# Minibinder mutations against phosphoglycerate mutase

The target was 2,3-diphosphoglycerate-dependent phosphoglycerate mutase.

Target sequence: METKIIYYVHGTTYDNATKKCSGWKQVELNDLGKEQAVNLGKNTPYKFDVLFTSDLIRAKESAKLAFPEFKAIEDNRLRECNYGDLDGGDKNQVIYEEHIETPFPNGESLQDVEKRIREFLKYVNENYQGKTIGIIAHRAPQLAIEVITKHISWEEANANDWRKTGAWQPGWEYSFKDIDLD

Starting minibinder sequence: QDEEFDEDEIYDAGWLIWMYLDKDAKNTEAGRKEIEELLKKIAEMSKEEREKFLEELWKEIKARR

A model of the two together, with the target as the first chain:
């Protein structure tokens, strides 16, 4: 059975605007980020049946602003990568290519994120059959979905990250089957 | 590095271009491609040129409301 995902990223935060990284740190949307979320909801061409967010405030705020008609389901497996000691610091110290296998100090590796995202995808595939799944979340979970659903390496996912290539979209479609999760 | 068009700026710029494009075009493959091409051009601008360009887009978007 095929599962469909519509993926969105959260709006701009105070940390984004000041070149800080935010893993598990709670940081709110700034005024621009709120505007982004409201207009994402008004202008998205996509439809979905159920909405998930991470439990981080920036994702929850974005969901409330973009899709106020939905009761978003919070799932901590959708959190940004835990940058550990680097969280809240200079974003230039967060180098994904160095932390595919090796965790950030007192944090997670990208492979740790992939593991919890694979479990999330299994959960929705089993419990939301026939539904299109909306997600508002973060950078590392999106890249994990790329790795899992497209069967590419983390090196390739990092190289093709829209944040590097400029392939920005208002939302991203993914699909996968049971067998893709193995 | 101070003049780099980083991922946060790419996100904000991509969103601004998307809001600026006609609603019939913005959510098509052609619109997505136009956003990408314009982001590449913006990345080649100086920081001052980028800021002026994005500020003008933002002003035009706000005027439509």
């Amino acid at each position: 059975m095929e599962t469909k995902i519509i993926y969105y990223v959260h709006g701009t935060t105070y940390d984004n605007a000041t070149k800080k990284c935010s893993g598990w740190k709670q940081v709110e949307l700034n005024d621009l980020g709120k505007e982004q979320a409201v207009n994402l909801g008004k202008n998205t061409p996509y439809k979905f049946d159920v909405l998930f967010t991470s439990d981080l405030i920036r994702a929850k705020e974005s969901a409330k602003l973009a899709f106020p008609e939905f009761k978003a389901i919070e799932d901590n497996r959708l959190r940004e990568c835990n940058y550990g000691d680097l969280d809240g610091g200079d974003k230039n110290q967060v180098i994904y290519e160095e932390h595919i296998e090796t965790p950030f100090p007192n944090g997670e590796s990208l492979q740790d994120v992939e593991k919890r995202i694979r479990e999330f995808l299994k959960y929705v595939n089993e419990n939301y059959q026939g539904k299109t799944i909306g997600i508002i979340a973060h950078r590392a979970p999106q890249l994990a979905i790329e790795v899992i659903t497209k069967h590419i390496s983390w090196e390739e996912a990092n190289a093709n990250d829209w944040r590097k290539t400029g392939a920005w979209q208002p939302g991203w479609e993914y699909s996968f089957k049971d067998i893709d999760l193995d | 590095q101070d003049e780099e068009f980083d991922e946060d700026e790419i996100y904000d710029a991509g969103w601004l271009i998307w809001m600026y494009l006609d609603k019939d075009a913005k959510n098509t493959e052609a619109g997505r491609k136009e956003i990408e091409e314009l982001l590449k051009k913006i990345a080649e601008m100086s920081k001052e040129e980028r800021e002026k360009f994005l500020e003008e887009l933002w002003k035009e978007i706000k005027a439509r409301r």

All structures and mutational effects described here were computed, and none was measured experimentally.

## Y11F

The Y11F mutant was predicted to bind far better than the starting design. Tyr11, in the binder's first helix, had rested against target Val9, Gln36 and Trp162 and formed a hydrogen bond with the backbone of His10. Phe11 gave up the His10 and Gln36 contacts, kept the others, and reached target Arg163 and Trp168. This largely nonpolar site probably suited a plain aromatic ring better than one carrying a hydroxyl, which is costly to bury. The mutant became the parent.

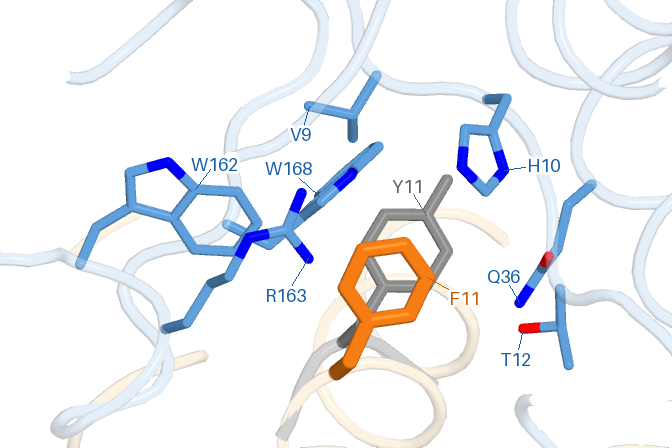
Y11F beside target Val9, His10, Trp162 and Trp168, with the old side chain in gray, the new one in orange and target residues in blue. Each close-up shows one of several predicted models, with close polar atoms joined by dashes; a bond that most other predictions lack is treated as absent in the text.

## I10F/M19F

With I10F/M19F, the modelled interface deteriorated sharply. In helix 1, Phe10 touched only target Gly166, as Ile10 had. Met19 had lain across target Glu35, Gln36 and Asn39, whereas Phe19 retained only Asn39. A rigid ring may have followed this helical surface less well than flexible methionine, although the effects of the two mutations could not be separated. The parent was retained.

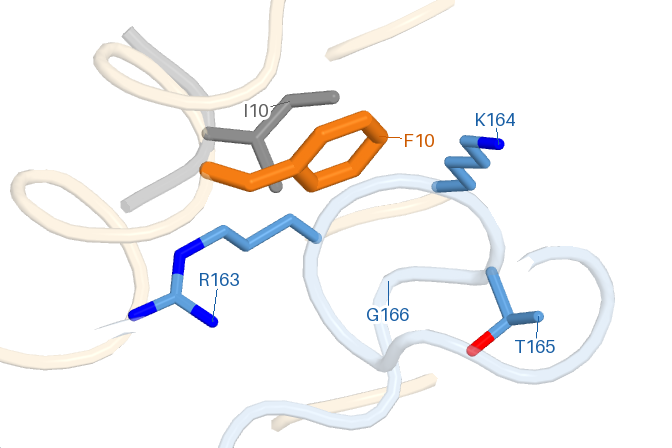
The I10F mutation near target Arg163, Lys164, Thr165 and Gly166.

## E36Q

E36Q ranked lower than the parent and was discarded. Glu36, in the binder's second helix, had no persistent contact with the target. Gln36 formed a hydrogen bond with the backbone of target Gly166 and leaned against Ala167. These added contacts did not explain the decline.

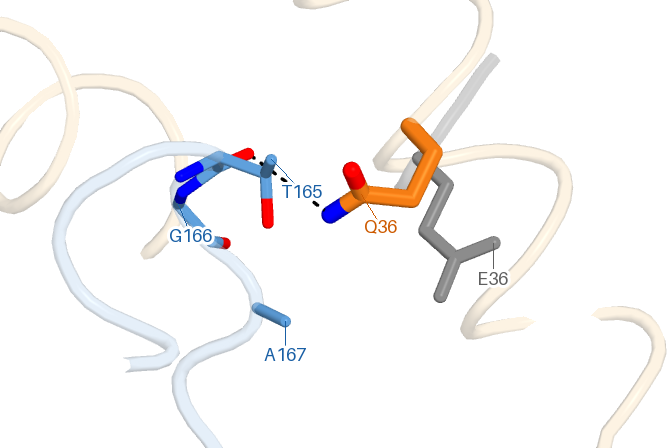
E36Q alongside target Thr165, Gly166 and Ala167.

## W18H

Predicted binding was much weaker for W18H. Trp18, in helix 1, had spanned target Asn39, Leu40, Asn43, Trp168 and Pro170. His18 contacted only Trp168, with a new hydrogen bond to its backbone, and binder Asn27 lost its hydrogen bond to target Asn43. The smaller, more polar ring probably could not replace the broad packing surface of the indole. The parent kept Trp18.

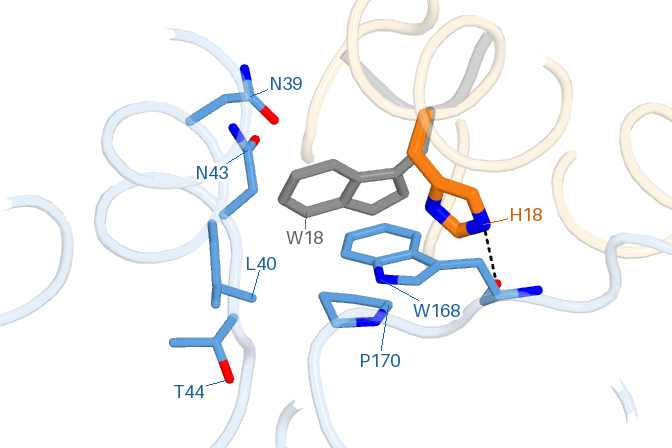
W18H among target Asn39, Leu40, Asn43, Trp168 and Pro170.

## G14Q/W58F

The G14Q/W58F mutant outperformed the parent in silico. Gly14, in helix 1, had only grazed target Trp168, while Gln14 packed against Ala167 and Trp168 and formed a hydrogen bond with the Trp168 backbone. In helix 3, Phe58 preserved the contacts of Trp58 with target Leu32 and Glu35. Binder Ile10 and Leu39 both lost contact with target Gly166.

Glutamine may have filled a gap and stabilized the helix, or the smaller ring at position 58 may have fitted more comfortably. Both mutations were carried forward, making Y11F/G14Q/W58F the parent.

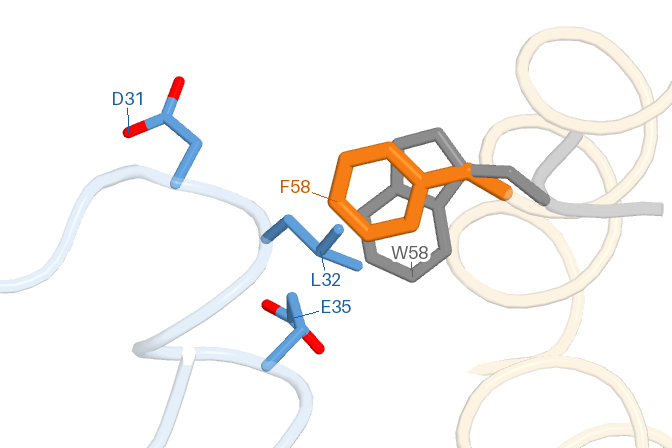
The W58F mutation next to target Asp31, Leu32 and Glu35.

## Q14G/D22P

Q14G/D22P ranked about level with the parent and was not adopted. Restoring glycine removed the contacts of Gln14 with target Ala167 and the Trp168 backbone, while binder Ile10 regained target Gly166. Neither aspartate nor proline at binder loop position 22 engaged the target consistently. The result suggested that Gln14 was dispensable and that Phe58 may have contributed to the preceding gain, though compensation by Pro22 remained possible.

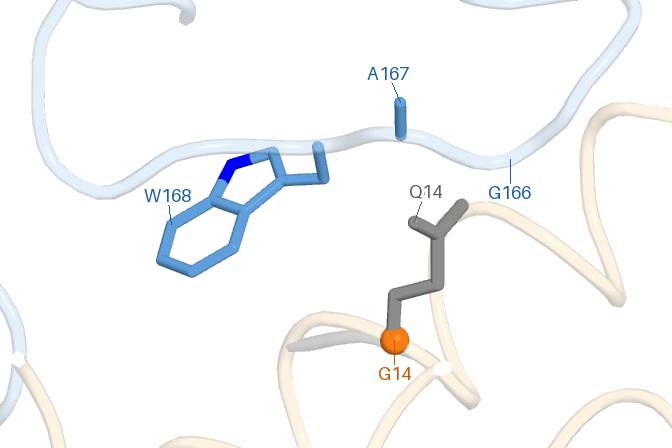
The Q14G mutation facing target Gly166, Ala167 and Trp168.

## D8W/W18A

The D8W/W18A mutant was predicted to bind far worse. In helix 1, Trp8 traded the salt bridge between Asp8 and target Lys91 for packing against Lys19, Cys21 and Lys91. Ala18 maintained none of the contacts of Trp18, and nearby binder Trp15 lost target His10, Gly11 and its hydrogen bond to the Gln36 backbone. Given the W18H result, removal of the indole was a likely cause, but the lost charge pair may also have mattered. Neither mutation was kept.

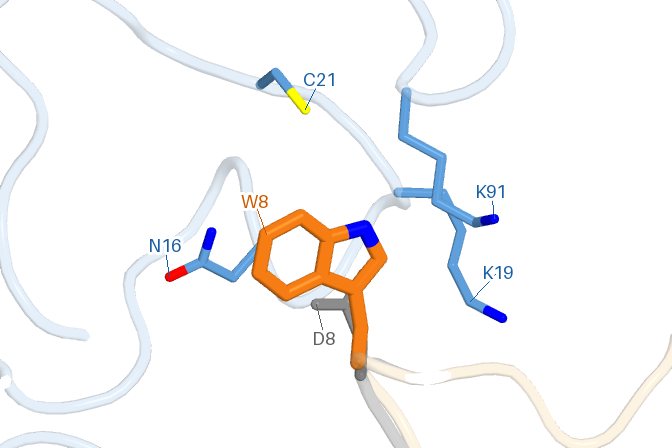
The D8W mutation near target Asn16, Lys19, Cys21 and Lys91.

## E7P/I61V

E7P/I61V underperformed the parent in silico and was set aside. Glu7, at the start of helix 1, had formed a salt bridge with target Arg139 and packed against Arg163. Pro7 could not pair with Arg139 and only brushed Arg163. In helix 3, Val61 lost the marginal contact of Ile61 with target Asn39, and elsewhere binder Leu16 lost target Leu32. The missing salt bridge was a plausible cause, but this mutant did not isolate it.

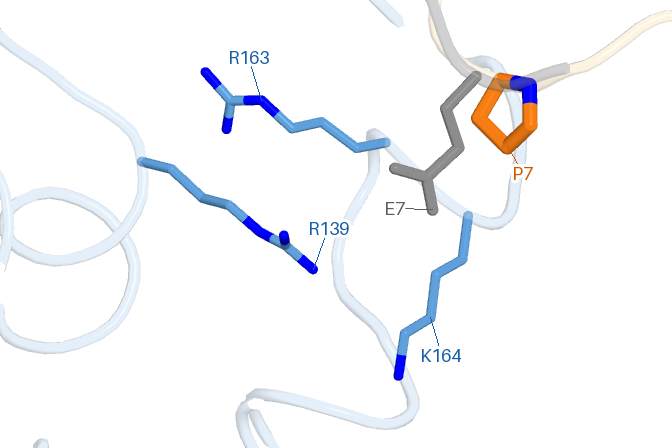
The E7P mutation with target Arg139, Arg163 and Lys164.

## I10V/R65Q

Predicted binding was essentially unchanged by I10V/R65Q, so the parent stayed in place. Binder Ile10 had no stable target contact in this parent, and Val10 made only glancing contact with target Gly166. At the binder's C terminus, Gln65 replaced the packing and salt bridge of Arg65 against target Glu35 with a hydrogen bond. A neutral polar partner appeared sufficient there, perhaps because a charge pair on a flexible terminus contributes little.

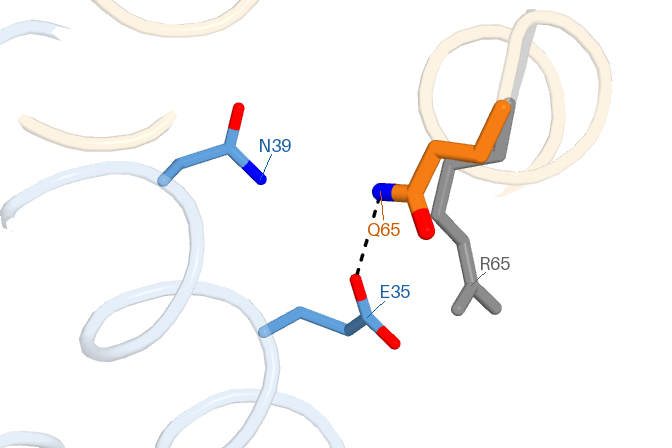
The R65Q mutation beside target Glu35 and Asn39.

## E7P/W18Y

E7P/W18Y ranked far lower than the parent and was dropped. Pro7 packed against target Arg163 but again lacked the Arg139 salt bridge. Tyr18 retained target Asn43, Trp168 and Pro170 and added a hydrogen bond to the Asn43 backbone, but no longer reached Asn39 or Leu40. The decline exceeded that of E7P/I61V, suggesting that even tyrosine covered too little of the site occupied by Trp18.

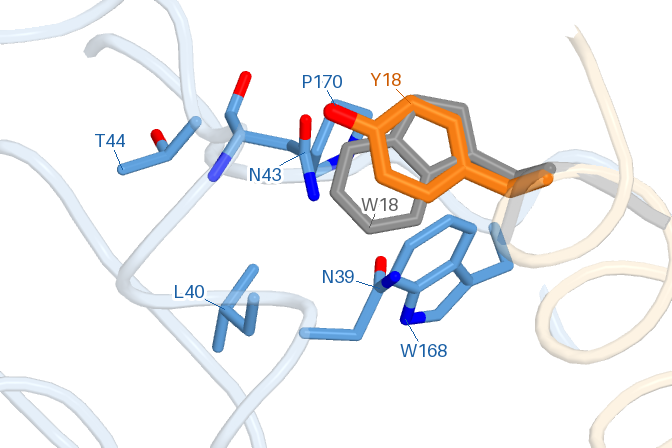
The W18Y mutation amid target Asn39, Leu40, Asn43, Trp168 and Pro170.

## E7P

On its own, E7P was predicted to bind worse, and the parent kept Glu7. The salt bridge to target Arg139 disappeared, and contact with Arg163 became marginal. This arginine-bearing patch probably favored an acidic side chain, although proline might also have altered the start of the helix. E7P was thus enough to explain the decline of E7P/I61V, whereas the larger decline of E7P/W18Y further implicated Tyr18.

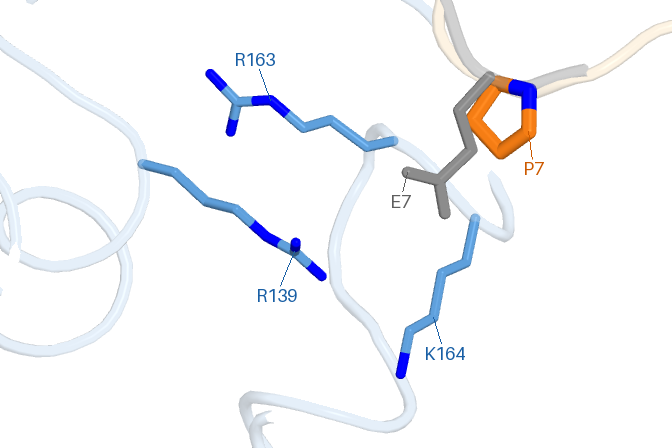
E7P opposite target Arg139, Arg163 and Lys164.

## E7P/R65Q

The modelled interface also deteriorated with E7P/R65Q, which was not carried forward. Pro7 again lost target Arg139 and scarcely reached Arg163, while Gln65 formed a hydrogen bond with target Glu35 in place of a salt bridge. The outcome resembled that of E7P alone, consistent with the charge pair at binder position 7 mattering more than the one at position 65.

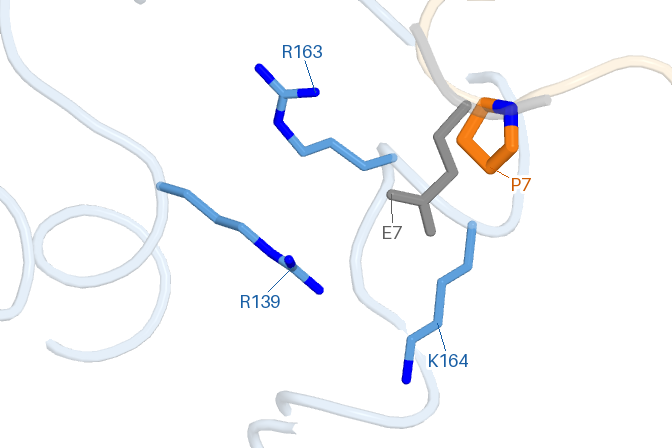
The E7P mutation of E7P/R65Q near target Arg139, Arg163 and Lys164.

## I10V

I10V alone performed about as well as the parent in silico and was not adopted. Neither side chain at binder position 10 maintained a target contact, so removing a methyl group presumably cost little. Binder Arg65 came close to the like-charged target Lys42, without an evident penalty.

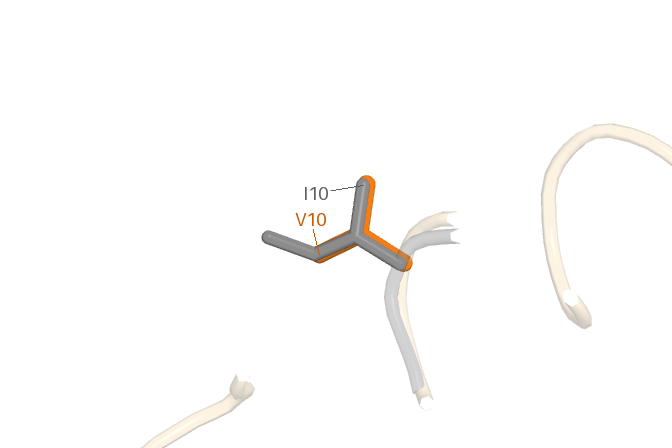
I10V, with no target residue close enough to be drawn.

## N27V

Predicted binding was much weaker with N27V, and the mutant was rejected. Asn27, in the loop after helix 1, had formed a hydrogen bond with the backbone of target Asn43 and rested on Pro45. Val27 held neither contact, and binder Trp15 lost its hydrogen bond to the backbone of target Gln36. A new hydrogen bond between binder Gln14 and target Gly166 did not compensate. The asparagine amide probably anchored this end of the interface, a role that a branched nonpolar side chain could not fill.

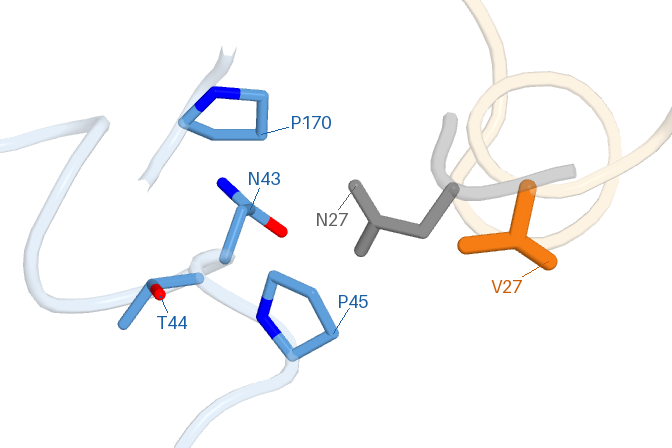
N27V near target Asn43, Thr44, Pro45 and Pro170.

## E36Q in the Y11F/G14Q/W58F parent

In this background, E36Q ranked about the same as the parent and was not kept. Binder Glu36 again lacked a lasting contact, and Gln36 again formed a hydrogen bond with the backbone of target Gly166. That bond brought no predicted benefit in either parent. The contacts did not explain why the mutation had been unfavorable only in the earlier one.

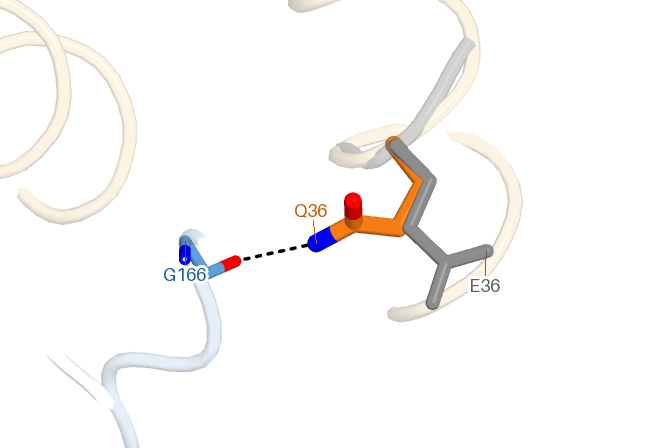
E36Q next to target Gly166.

## Resulting design and target preferences

The best design was Y11F/G14Q/W58F. It ranked far higher than the starting design, and its interface was predicted with confidence.

Final sequence: QDEEFDEDEIFDAQWLIWMYLDKDAKNTEAGRKEIEELLKKIAEMSKEEREKFLEELFKEIKARR

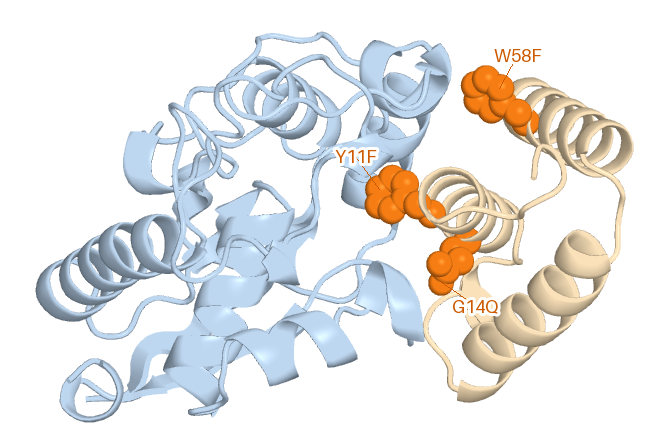
The final complex, with the target in pale blue, the binder in pale orange and the side chains that differ from the start as orange spheres.

The predictions favored an aromatic face on binder helix 1. Position 11 preferred phenylalanine to tyrosine against target Val9, Trp162 and Trp168. Position 18 called for tryptophan, spanning target Asn39, Leu40, Asn43, Trp168 and Pro170. Between them, binder Trp15 packed extensively and Asp12 formed hydrogen bonds with target Thr12 and Gln36, although neither was mutated.

Polar anchors were favored on either side of this face: an acidic residue at binder position 7 for target Arg139, and asparagine at position 27 for the backbone of target Asn43. Binder Asp8 paired with target Lys91 and Met19 lay along the target helix, but their individual contributions were unresolved. Gln14 and Phe58 were beneficial as a pair, while valine at position 10 and glutamine at position 65 appeared tolerable.

The changes to avoid, according to the predictions, were a smaller side chain at binder position 18, proline at 7, valine at 27, and paired phenylalanines at 10 and 19. New backbone hydrogen bonds from positions 18 or 36 brought no overall gain, and at position 18 they did not make up for lost aromatic packing.